Biochemist: The site has an aspartate set among leucines, with a glutamate of the starting binder close by. It belongs to a thiamine phosphate synthase/TenI domain-containing protein from a Planctomycetota bacterium, and the binder is a 69-residue minibinder.

Target: MVGGTRVTPRLPPPILALSCGQALNLSPTDLVARVEAAVEAGLEGLLLRERGWSDGLLLETARNLRRVLGEGWLGLSDAPHLIRASGADGVHLSHRALTAPEVRKLVGADVAIGISDHRSHPRDDGSDADYCFLSPLHAVQGKEQALGVDRVIAWAGECVLPAWALGGVGPQDLQALRAGGLAGAACLRGLLAQVSPGEALTALRCSWGDD

Starting binder: MKSYIVEETKNFEIKVEPVTVDGEAFFIASVVSKKDKRPLVGLVRKEGDNLEELIKEVRYFLKFLEERR

Structural biologist: That is the target's D55. All structures and binding changes here are computed, not measured. Each round modifies the reference, the best design so far.

Biochemist: Is binding stronger or weaker with F61->T/L65->E?

Structural biologist: Much weaker, by prediction. In the binder's helix, F61 rests on target L106 and L65 on target L98. The variant cannot be placed reliably. Polar groups probably suit these leucines poorly, though neither replacement is tested alone.

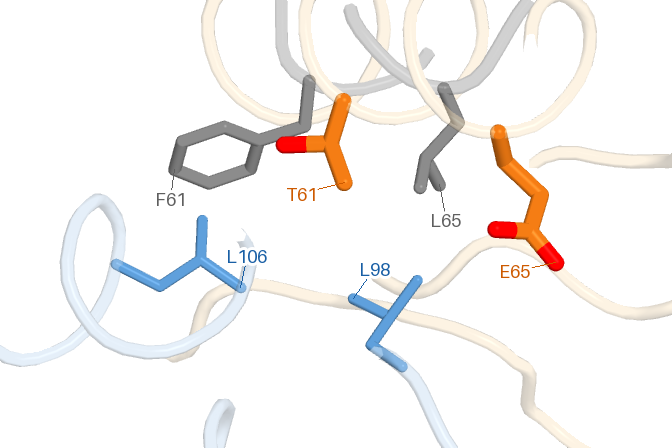
F61->T/L65->E beside target L98 and L106, with old side chains gray, new ones orange and target residues blue. Throughout, dashed lines are the polar contacts of just the one model drawn; the text goes by what most predictions agree on, which may be fewer bonds.

Biochemist: What is the expected effect of G42->Q?

Structural biologist: It is expected to diminish binding greatly. G42, in the binder's fourth strand, only grazes target H81, and glutamine leaves the binding arrangement uncertain. There may be no room for a side chain that long.

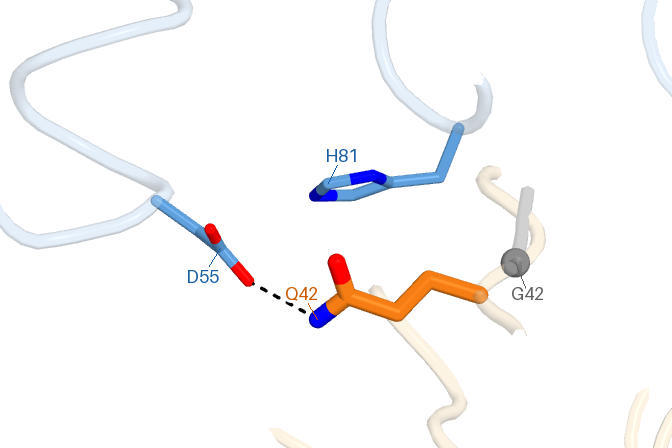
G42->Q with target D55 and H81.

Biochemist: Is binding worse or better with S30->Y/L65->V?

Structural biologist: Far worse in the model, with no dependable placement. S30, in the third strand, lies at the edge of contact with target D55 and H81. Tyrosine might crowd them, or valine might fall short of target L98.

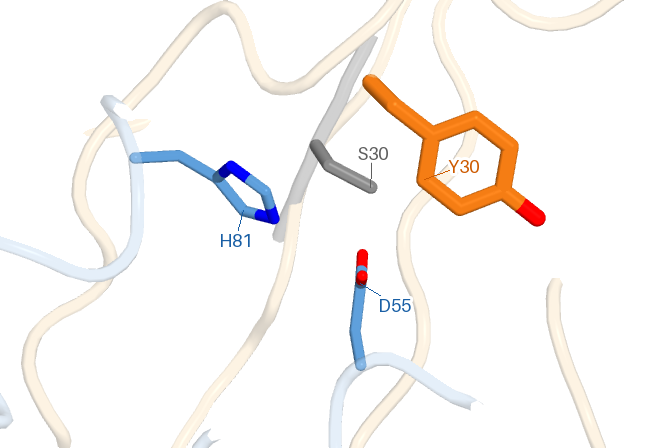
S30->Y with target D55 and H81.

Biochemist: Is V21->N/L65->F likely to strengthen binding?

Structural biologist: No, it probably weakens it sharply, and again no convincing complex emerges. V21, in the second strand, lies against target E60 and R63, whose carbon stems may prefer a nonpolar neighbour. Phenylalanine might also be too bulky beside target L98. Since L65 never changes alone, its share is unknown.

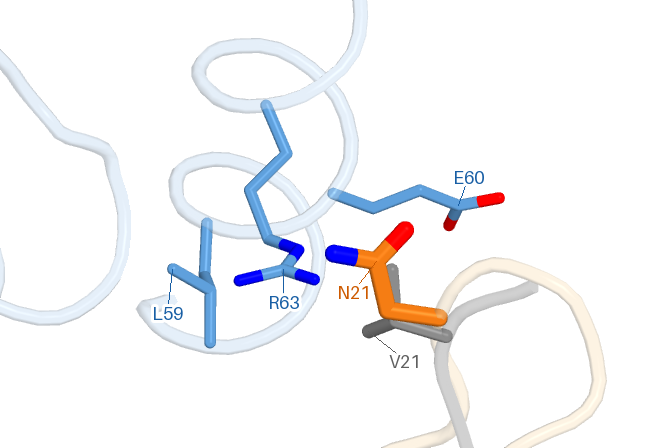
V21->N with target L59, E60 and R63.

Biochemist: Does I28->Y make the binder stick better?

Structural biologist: No, predicted binding is much worse. From the third strand, I28 nestles against target D55, L59 and L82. The tyrosine variant has no trustworthy fit, suggesting that this spot cannot take a large ring with a polar tip.

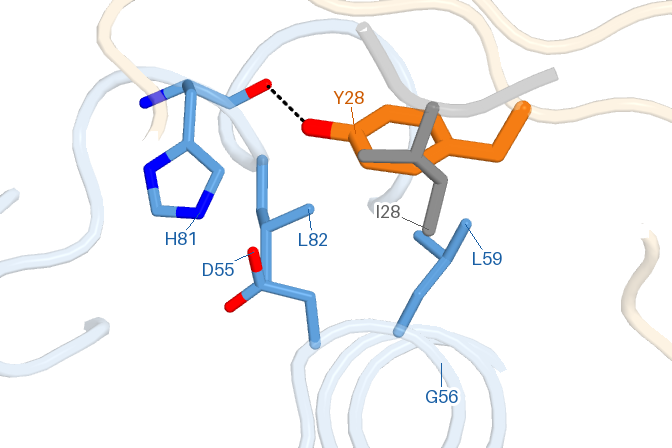
I28->Y with target D55, G56, L59, H81 and L82.

Biochemist: Is P39->S a help, a hindrance or neither?

Structural biologist: A predicted help, and it becomes the reference. The proline, in a binder loop, leans on target D55 and H81. Serine instead hydrogen-bonds to D55, and binder L40 now meets target A97. Giving the carboxylate a donor, which proline lacks, plausibly explains the gain.

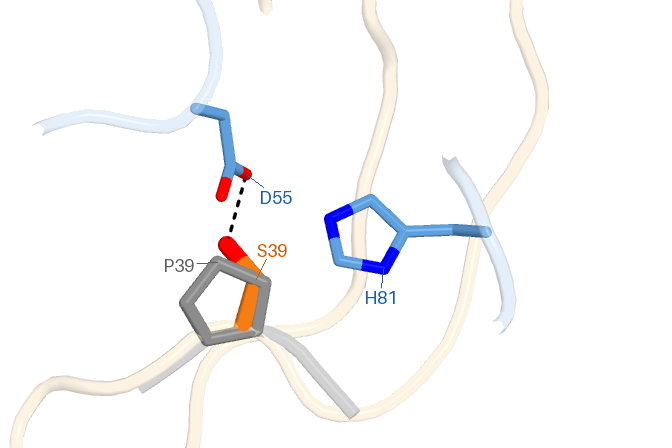
P39->S with target D55 and H81.

Biochemist: Stronger or weaker with L40->I?

Structural biologist: Much stronger, as computed, so it joins S39 in the reference. In the fourth strand, leucine contacts target A97, while isoleucine covers both A97 and L98. Binder E17 also gains a hydrogen bond to target S54, and binder S30 one to D55. Branching at the beta carbon favors strands and may seat this whole region better.

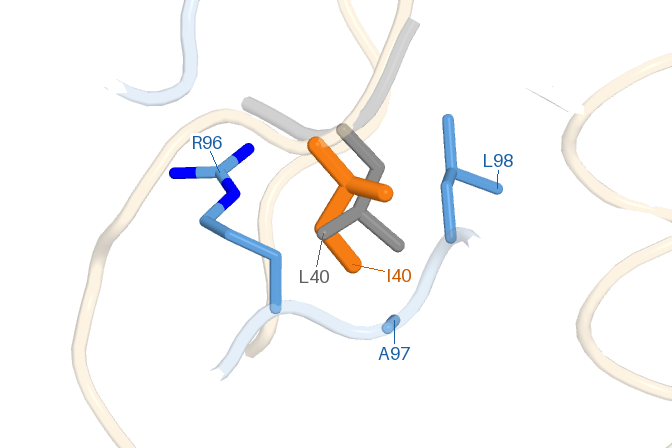
L40->I with target R96, A97 and L98.

Biochemist: What should I expect from I28->T?

Structural biologist: A large drop in predicted binding. Threonine still touches target D55 and even hydrogen-bonds to it, but lets go of L59 and L82. Binder V41 loses target L106, and binder R38 approaches the similarly charged target R96. New contacts from binder E17 to target D55 and G56 apparently cannot repay the lost hydrophobic packing.

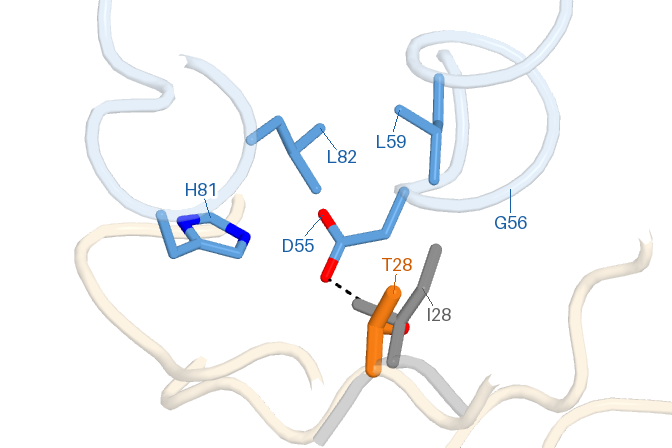
I28->T with target D55, G56, L59, H81 and L82.

Biochemist: Worse or better with E17->D?

Structural biologist: Far worse, the model says. From the second strand, glutamate hydrogen-bonds to target S54 and the backbone of G56. Aspartate, one carbon shorter, makes neither bond and sits near the negative D55, probably repelling it. The bond from binder S30 to D55 also disappears.

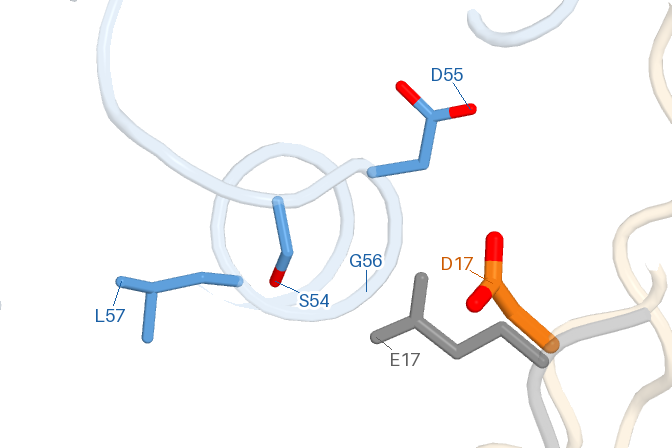
E17->D with target S54, D55, G56 and L57.

Biochemist: Is F64->K likely to strengthen binding?

Structural biologist: No, it probably weakens it. The ring extends from the binder's helix to lie against target E102. Lysine could in principle pair with that glutamate, but forms no lasting contact, and binder E17 loses target S54. The broad packing surface seems more useful here than a charge.

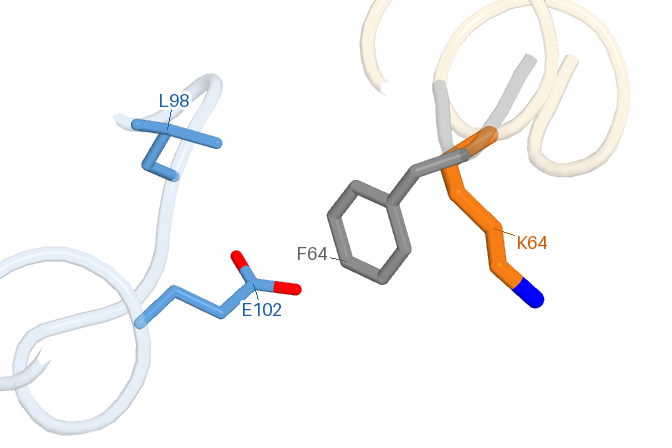
F64->K with target L98 and E102.

Biochemist: Does V21->W/R68->K improve the binder's hold?

Structural biologist: No, it worsens predicted binding. In the reference, V21 touches target L59, E60 and R63; tryptophan keeps only R63. Binder V44 picks up L59, while E17 loses target S54. Near the end of the binder's helix, K68 preserves arginine's salt bridge to target E102 and hydrogen bond to the A97 backbone. That makes tryptophan the likelier cause, though it isn't isolated.

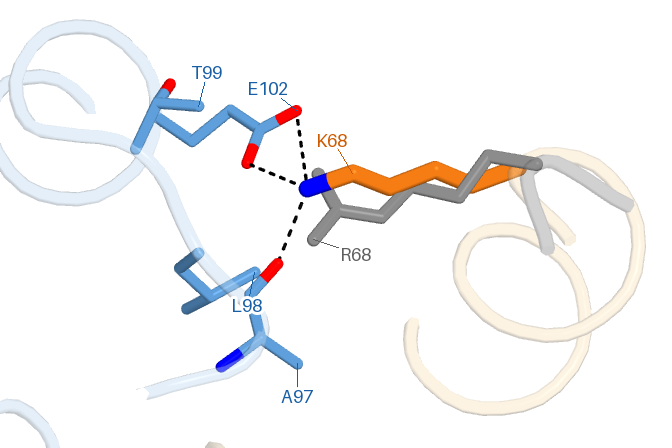
R68->K with target A97, L98, T99 and E102.

Biochemist: What is the verdict on S30->A/R68->K?

Structural biologist: A help, by prediction, and both enter the reference. Alanine gives up serine's hydrogen bond to target D55 and just brushes D55 and H81. Lysine again keeps both of arginine's interactions. The contacts don't explain the gain, and neither replacement can take sole credit.

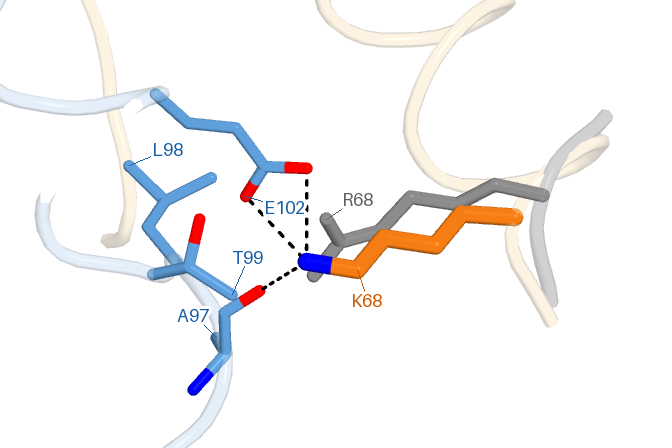
R68->K with target A97, L98, T99 and E102.

Biochemist: Does K68->Y come out stronger or weaker?

Structural biologist: Far weaker in the prediction. Tyrosine loses the links to target E102 and A97 and finds no stable partner. The binder's neighbouring R69 takes over both, yet binding doesn't recover, so the exact position of the positive charge appears to matter.

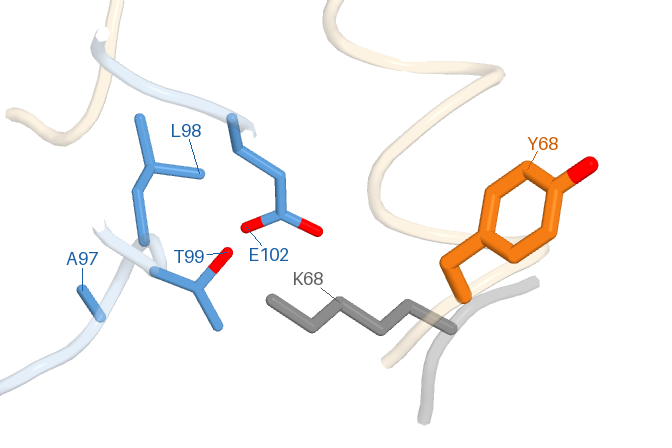
K68->Y with target A97, L98, T99 and E102.

Biochemist: What effect is expected from I40->V?

Structural biologist: Essentially none, so I40 stays. Valine contacts target A97 and L98 just as isoleucine does. Both are beta-branched, unlike leucine, which supports the idea that shape counts for more than the extra carbon.

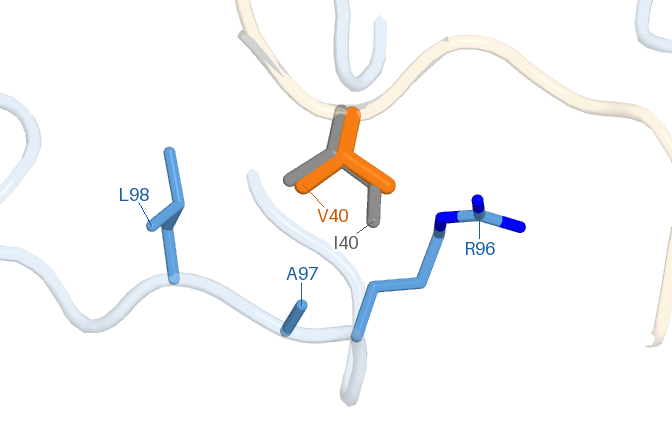
I40->V with target R96, A97 and L98.

Biochemist: Is binding worse or better with I28->K/K68->N?

Structural biologist: Predicted to be much worse, and the binder's position becomes uncertain. Lysine puts a charge where isoleucine meets target L59 and L82, while asparagine cannot form the salt bridge to target E102. Either could be responsible.

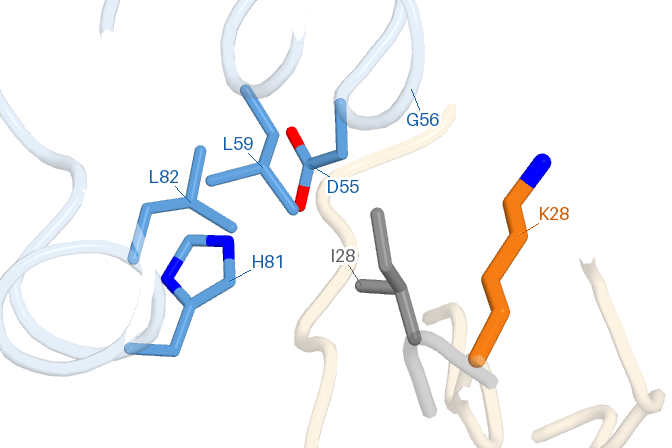
I28->K with target D55, G56, L59, H81 and L82.

Biochemist: Is V41->T likely to strengthen binding?

Structural biologist: No, it is probably neutral, and the reference keeps V41. In the fourth strand, valine presses on target L98 and L106. Threonine only skims those and H81, and binder E17 loses target S54. Its similar shape may suffice, but the contacts don't show why these losses cost so little.

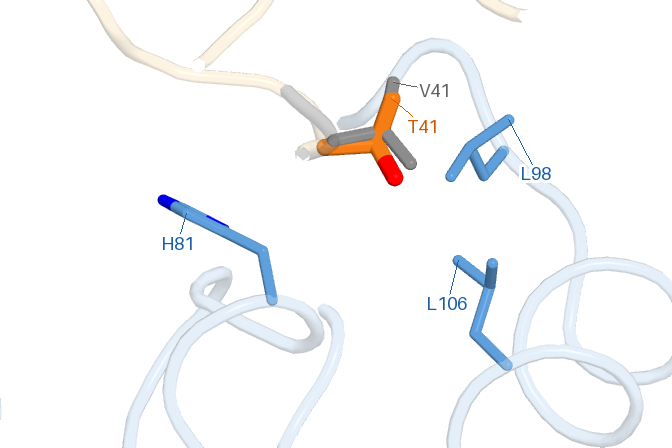
V41->T with target H81, L98 and L106.

Biochemist: Which design is best overall?

Structural biologist: The one carrying S30->A/P39->S/L40->I/R68->K. Its interface is confidently modelled, and it is predicted to bind far better than the start.

Final binder: MKSYIVEETKNFEIKVEPVTVDGEAFFIAAVVSKKDKRSIVGLVRKEGDNLEELIKEVRYFLKFLEEKR

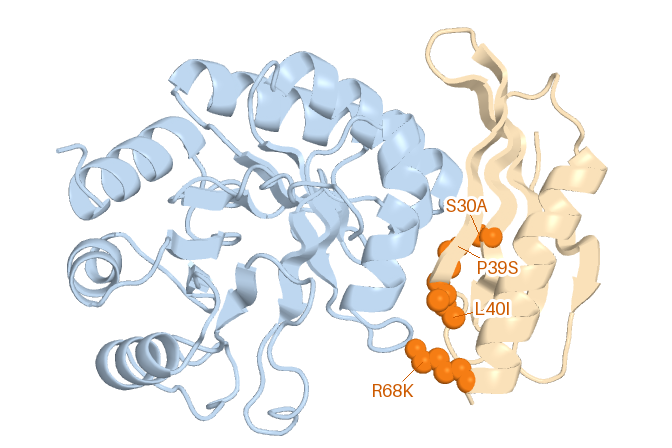
The whole final complex, with the target pale blue, the binder pale orange and side chains that differ from the start as orange spheres.

Biochemist: So what does this target want from a binder?

Structural biologist: Around target D55, the predictions favor a small hydrogen-bond donor at binder position 39 and a glutamate at 17, long enough to reach target S54 and G56. They favor isoleucine at 28 against target L59 and L82, and a beta-branched hydrophobic residue at 40 against target A97 and L98. Target E102 is best served by phenylalanine at 64 and lysine or arginine at 68. Binder position 41 accepts valine or threonine.

On evidence from paired replacements only, they also favor a small residue at binder position 30 and keeping V21, F61 and L65. They argue against glutamine in place of G42, bulky or polar residues at 28, a shorter acid at 17, lysine at 64 and losing the charge at 68.